Q: The target is a reverse transcriptase zinc-binding domain-containing protein from Haplochromini.

Target sequence: MAKYRLMADYLCWKCKIEAGTFLHCFWECSLIAPFWKKVVTLLKGWSGLEVPLTPELCLLGDRSHIPRIHNNIFTVVMVGLVTASRIILRHWKTTVHPELKDWIRAMYILILIQV

Starting minibinder: SIREEVEQFIAALQKFAADSGSEDAVKVADFVGKMPEDFLDLIEGYSDKSVVNEKREERDENGNYYVIFKQTLRYRDEDGNPVTVTLTVIFRLN

Folding the sequences together gives this model.
Amino acid sequence: MAKYRLMADYLCWKCKIEAGTFLHCFWECSLIAPFWKKVVTLLKGWSGLEVPLTPELCLLGDRSHIPRIHNNIFTVVMVGLVTASRIILRHWKTTVHPELKDWIRAMYILILIQV
Amino acid sequence: SIREEVEQFIAALQKFAADSGSEDAVKVADFVGKMPEDFLDLIEGYSDKSVVNEKREERDENGNYYVIFKQTLRYRDEDGNPVTVTLTVIFRLN
């Protein structure tokens, strides 16, 4: 008699270990969390600003920590965070996980500066 | 070398931003200037790398004046496929 395997339907597509909740699949997963850390680390270095590694900022866009004087440069940081979310979403429900090289390539964009 | 050409582009971009008198332009130019170095590190092992740097000026129908810095980087990825990426920075003046 073949053993029935129902639990796989609830597991994360990428790690196959944890339950596939929204927060796990987009933030906590062991194959996703390192990507966020790398993205945030580069954005901190490029901007010289505080970029919290939190779901409140990275997933929800809560930028209330940023003083108004830095608003324009932090908008460019937000483009980086949104780009990272879009790359994760592109591979949603697949075994493919995001890589930093794909994010940096996507950051080669057009930037307009009012002088 | 490619790294030297990229650095020359960034230096020209940053000098223009500094000369403009805009602190926001300087901050954005500093941000943008760090991206290509990290990208070159990530593609260091790839082949057939080349860069084209361009600078031009344009005026639109409403009289706005633009200075446009454009860097096009080409390489072959790990599978041998040709890749082209372009970084475009536009300064709008009046």

A: Every structure and binding effect here is a computer prediction, not a measurement.

Q: Is the D24R+E78D design predicted to bind the target worse?

A: Yes, worse. In the binder's second helix, D24 hydrogen-bonds to target N72. Arginine loses that bond, though it reaches target I113 and the Q114 backbone. Shortening the binder's loop residue E78 breaks its salt bridge with target K101. Either loss could be responsible, and the starting design remains the incumbent.

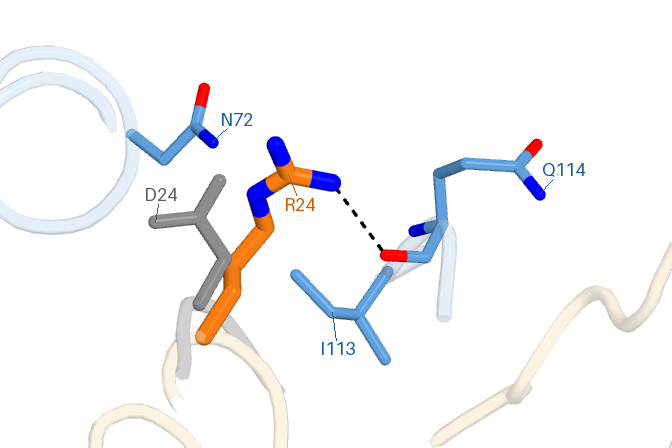
D24R near target N72, I113 and Q114, with the old side chain gray, the new one orange and target residues blue. Each close-up shows one of several predicted models, with close polar atoms joined by dashes; the text counts only contacts that most of the models share.

Q: What is the expected binding consequence of L42R?

A: Decline. The binder's L42, in helix 2, rests against target K101 and I104. Arginine keeps I104 but trades K101 for the target's own L42. A positive charge probably sits poorly among these hydrophobic side chains and near a lysine.

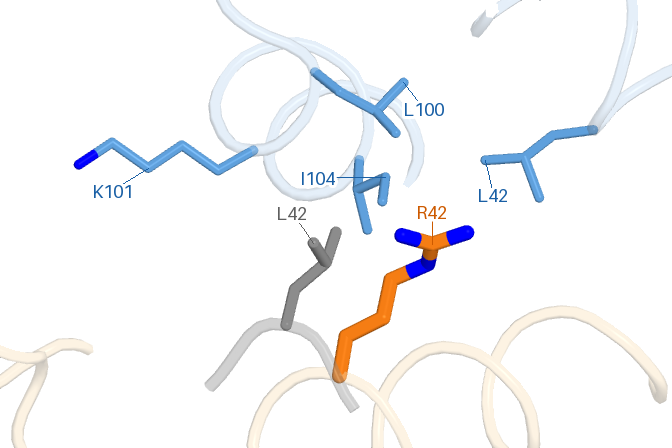
Binder substitution L42R with target L42, L100, K101 and I104.

Q: What is the verdict on I90F: a help, a hindrance or neither for predicted binding?

A: A hindrance. Position 90, in binder strand 3, still touches target L110 and L112 and keeps its backbone hydrogen bonds to I111 and I113. Nearby binder T88 loses target L110, so the ring may crowd its neighbor, although new contacts elsewhere make the explanation uncertain.

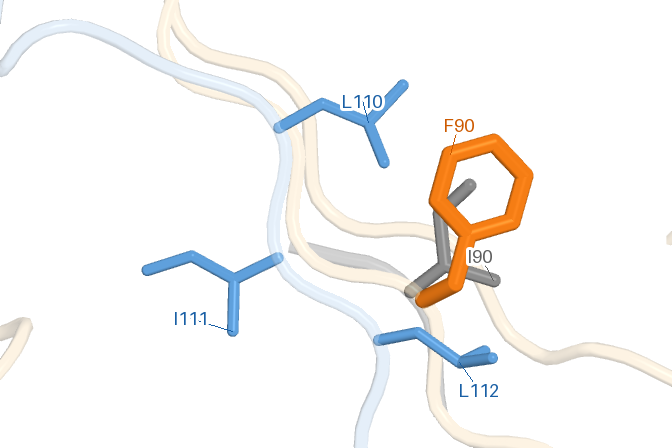
I90F beside target L110, I111 and L112.

Q: Is N94H expected to weaken binding?

A: Yes, it is. The binder's terminal N94 only grazes target Q114, and histidine finds no lasting contact. Binder K27 also slips off target I73, but these changes do not clearly explain the decline.

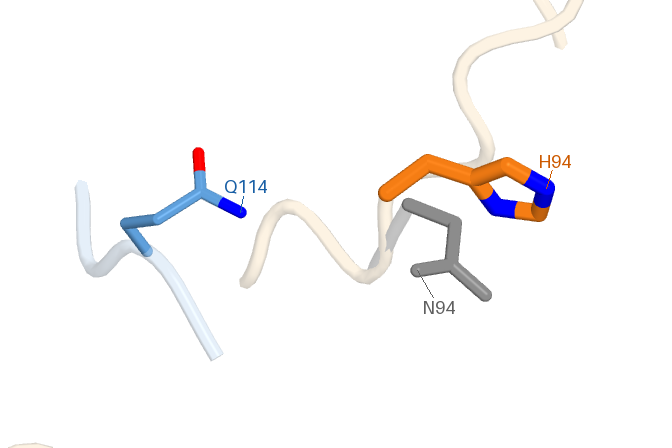
N94H with target Q114.

Q: Which word describes the modelled effect of D24E on binding?

A: Decline. Glutamate keeps the charge and still touches target N72, but the hydrogen bond disappears, as does binder K27's contact with target I73. Arginine loses the same bond, which suggests that aspartate's short reach suits this site.

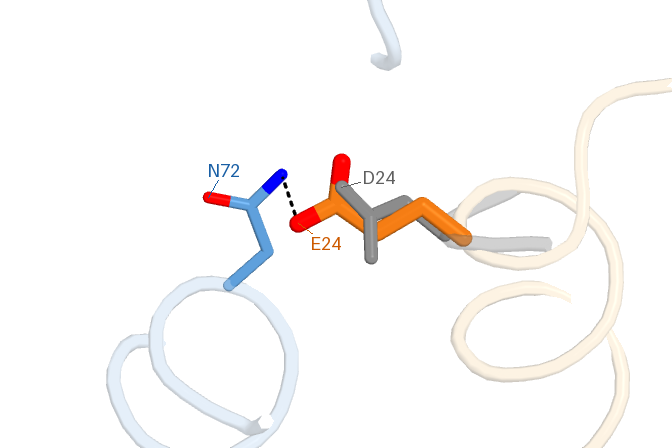
D24E beside target N72.

Q: Does V28I help, hinder or do neither in the predictions?

A: It helps. In binder helix 2, V28 touches only target I113. Isoleucine, one carbon larger, keeps that contact and adds target I73 and V76, plausibly filling hydrophobic space between the target's helix and strand. This design becomes the incumbent.

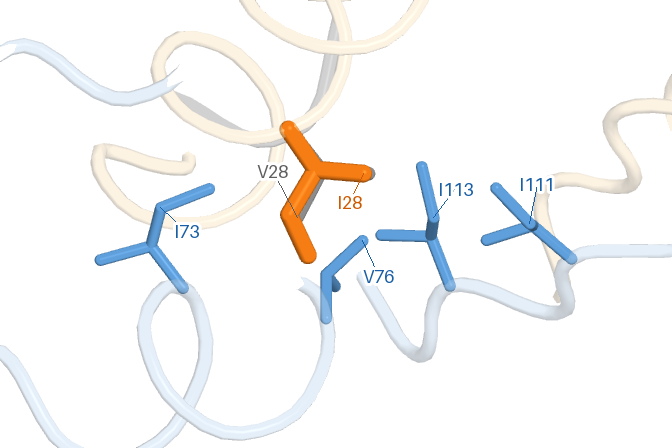
V28I among target I73, V76, I111 and I113.

Q: Is S20K+L73V+L87I predicted to bind worse than that incumbent?

A: Yes, worse. In binder helix 1, K20 touches target V115 just as serine does. The binder's strand residues L73 and L87 both lie against target Y108, and neither replacement keeps that contact. Uncovering the tyrosine is a plausible cost, though the substitutions are not separated and binder I28 also loses target V76.

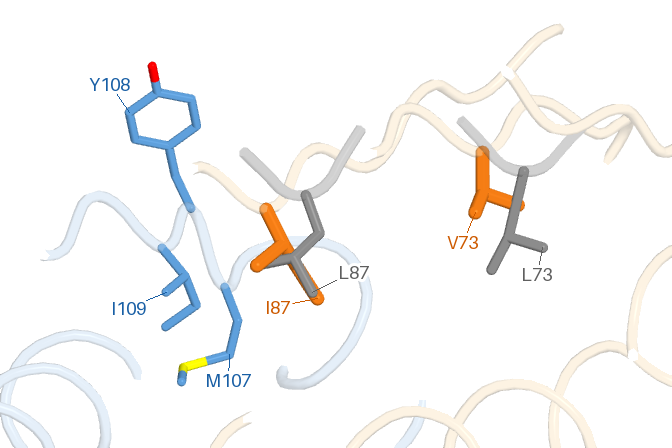
L87I and L73V with target M107, Y108 and I109.

Q: What is the computed binding consequence of K27R+R92K?

A: None, or nearly so. Both substitutions preserve a positive charge on a long side chain. Binder R27 still leans on target I73, while K92 in strand 3 keeps its contact with target Q114 and its backbone bonds to I113, Q114 and V115. The incumbent stays.

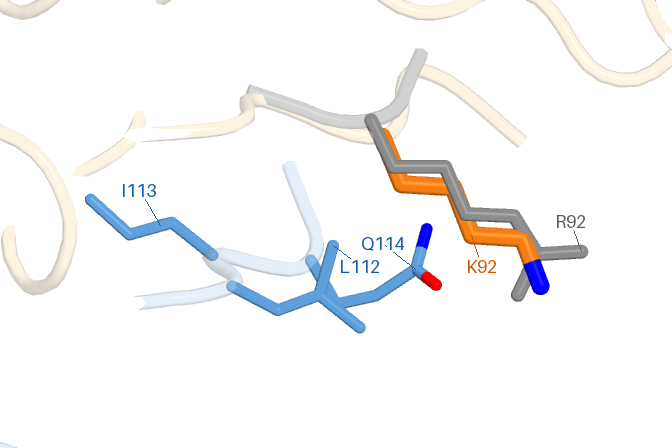
R92K alongside target L112, I113 and Q114.

Q: What is the predicted verdict on F91E+R92Q: help, hindrance or neither?

A: A large hindrance. In the incumbent, F91 covers target I113 and V115, and R92 pairs with their backbone. The variant cannot be placed reliably on the target, so its contacts are unknown. Putting a carboxylate against hydrophobic residues is a likely problem, but R92Q may contribute.

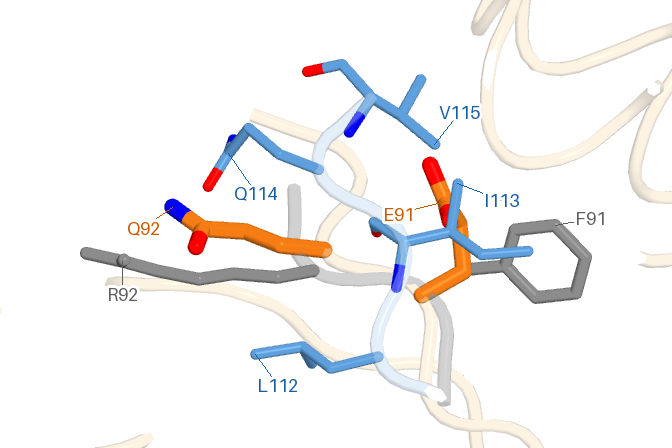
R92Q and F91E, overlaid on the earlier design's position, with target L112, I113, Q114 and V115.

Q: Is P36R+D38E+I90Q expected to bind worse?

A: Yes, far worse. In binder helix 2, D38 hydrogen-bonds to target W46, whereas E38 only brushes target L42. Binder R36 gives up proline's faint contact with target Y108. Binder Q90 preserves strand pairing but loses target L110, a leucine that probably prefers a nonpolar partner. Binder D24 and F31 lose interactions too, so no single cause stands out.

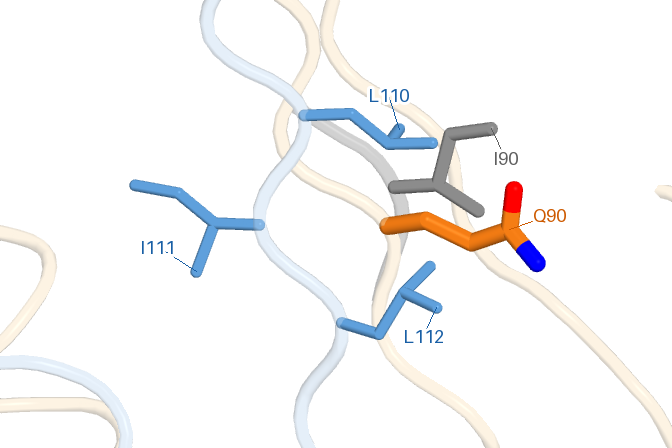
I90Q with target L110, I111 and L112.

Q: How would one word sum up the binding prediction for S22D+E78Y?

A: Decline, and a large one. Both are binder loop positions. D22, like serine, only skims the target's end, while Y78 forfeits the salt bridge to target K101. Binder S20 and K27 also lose contacts. Both designs that replace E78 lose the bridge and fare worse, suggesting that it matters, though neither isolates it.

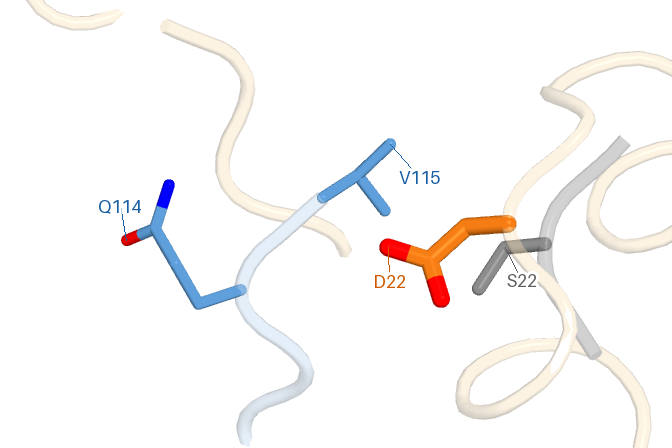
S22D near target Q114 and V115.

Q: Is D30T+Y46Q+F91W a help, a hindrance or neither for modelled binding?

A: A severe hindrance. No trustworthy arrangement of the complex emerges. In the incumbent, D30 and Y46 make only glancing contact with target W46 and K101, respectively, while F91 sits against target I113 and V115. Tryptophan may be too bulky there, but the other substitutions cannot be cleared.

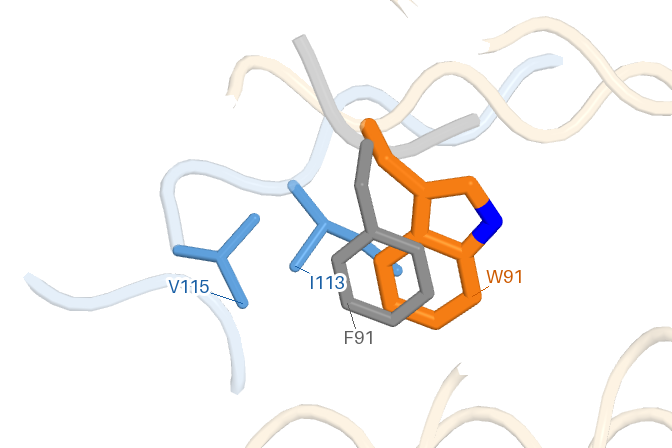
F91W with target I113 and V115.

Q: Is L42M+V85A predicted to bind worse?

A: No, better. The incumbent's L42 touches target L100 and I104, and methionine lies against K101 and I104. It is flexible and, unlike arginine, uncharged, which may suit that surface. In binder strand 3, A85 keeps target Y108 but releases R105, and binder Q71 gains a hydrogen bond to Y108. Either substitution could supply the benefit, and both join V28I in the incumbent.

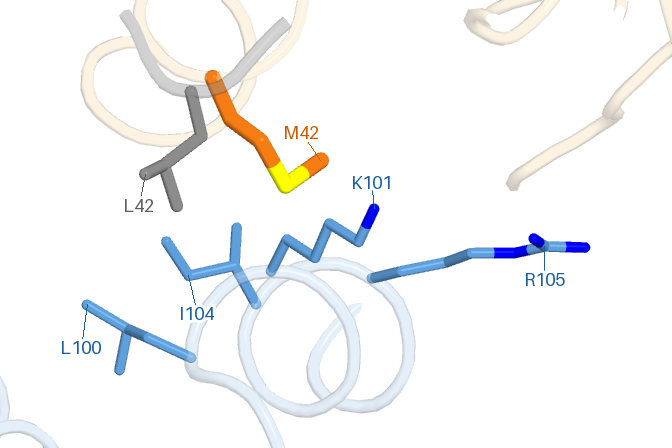
L42M among target L100, K101, I104 and R105.

Q: What should D38R+A85Y+T88A do to computed binding?

A: Decline, steeply. Binder R38 abandons the hydrogen bond to target W46 and moves toward target L42 and I104. Binder Y85 loses target Y108, as do Q71 and L73, perhaps because the added ring disturbs that cluster. Binder A88 keeps its backbone bonds to target I109 and I111 but no longer reaches L110. Any of these losses could matter.

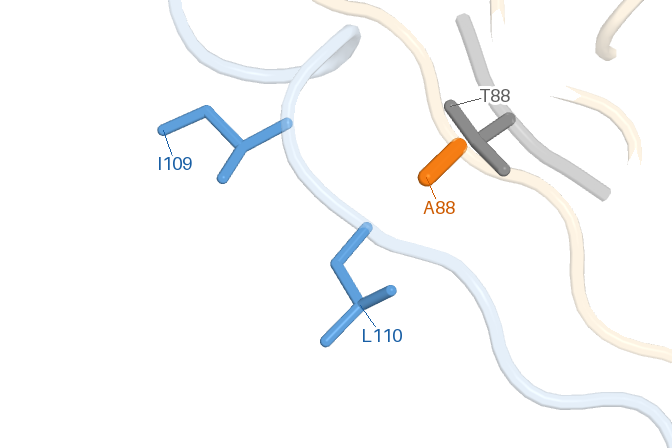
T88A beside target I109 and L110.

Q: And the predicted verdict on F31W: help, hindrance or neither?

A: A major hindrance. In binder helix 2, F31 nestles among target L43, W46, S47, I73 and V76. Tryptophan exchanges L43 for V77, and binder I28 loses target V76. Since this substitution comes alone, the pocket appears to fit a phenyl ring much better than the larger indole.

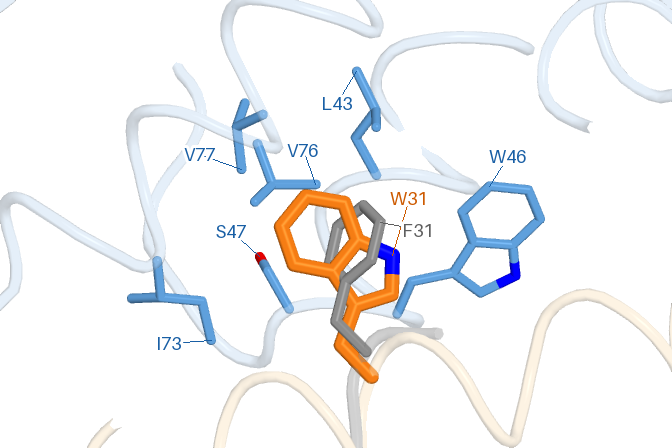
F31W among target L43, W46, S47, I73, V76 and V77.

Q: Is F39L+R92F expected to bind worse?

A: Yes, worse. In binder helix 2, F39 spans target I104, R105 and Y108, and the smaller leucine misses R105. Binder F92 stays paired with the target strand but loses the backbone hydrogen bond to Q114. Binder L73 also leaves target Y108. The cost could come from either substitution.

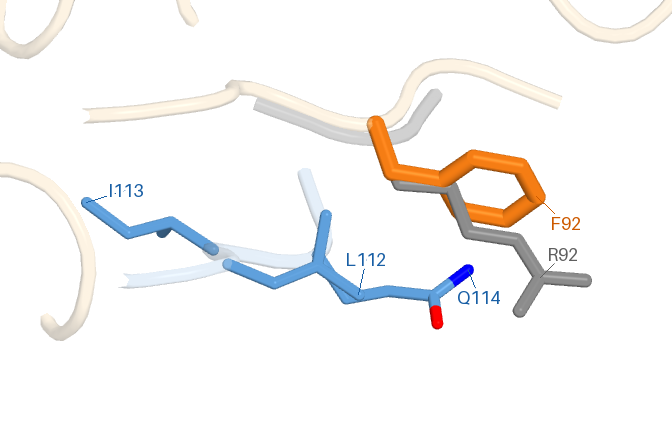
R92F alongside target L112, I113 and Q114.

Q: Which verdict fits the predicted binding effect of S22N+P36I+R92K?

A: Improvement. In the binder's loop, N22 settles against target V115, which serine only grazes, although binder S20 loses that contact. In helix 2, I36 makes fuller hydrophobic contact with target Y108 than proline does. Binder K92 keeps arginine's contacts, so the other two substitutions seem likelier sources of the gain, though none is isolated. All three carry forward.

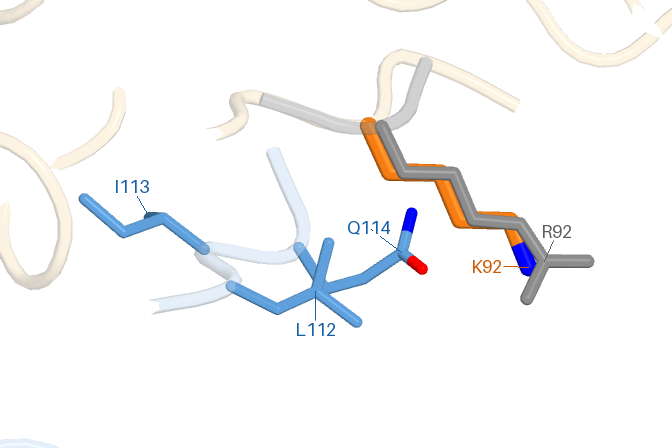
R92K with target L112, I113 and Q114.

Q: Which design is best overall?

A: The one carrying S22N+V28I+P36I+L42M+V85A+R92K. It is predicted to bind far better than the start, with a confidently modelled interface.

Final sequence: SIREEVEQFIAALQKFAADSGNEDAVKIADFVGKMIEDFLDMIEGYSDKSVVNEKREERDENGNYYVIFKQTLRYRDEDGNPVTATLTVIFKLN

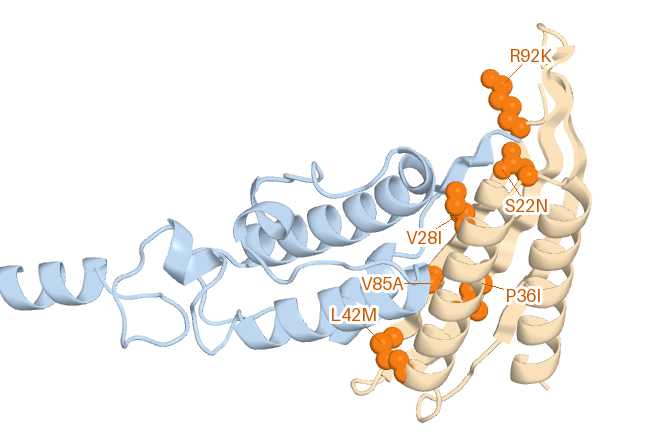
The whole final complex, with the target pale blue, the binder pale orange and side chains that differ from the start as orange spheres.

Q: What does this target want from a binder?

A: The predictions favor a binder strand that pairs with the target's end, from I109 to V115, through positions 88, 90 and 92. Threonine at 88 and isoleucine at 90 cover target L110, phenylalanine at 91 covers I113 and V115, and lysine or arginine serves at 92.

Along binder helix 2, they favor fitted hydrophobic side chains: isoleucine at 28, phenylalanine at 31 and 39, and methionine at 42. Binder I36, Q71, L73, A85 and L87 surround target Y108. The best design also keeps binder D24 and D38 hydrogen-bonded to target N72 and W46, and binder E78 paired with target K101.

They disfavor bulkier aromatic side chains at binder positions 31 and 90, arginine at 42, glutamate at 24 and histidine at 94. With less certainty, because those substitutions come in groups, they also argue against replacing binder D38, E78 or F91, or stripping contacts from target Y108.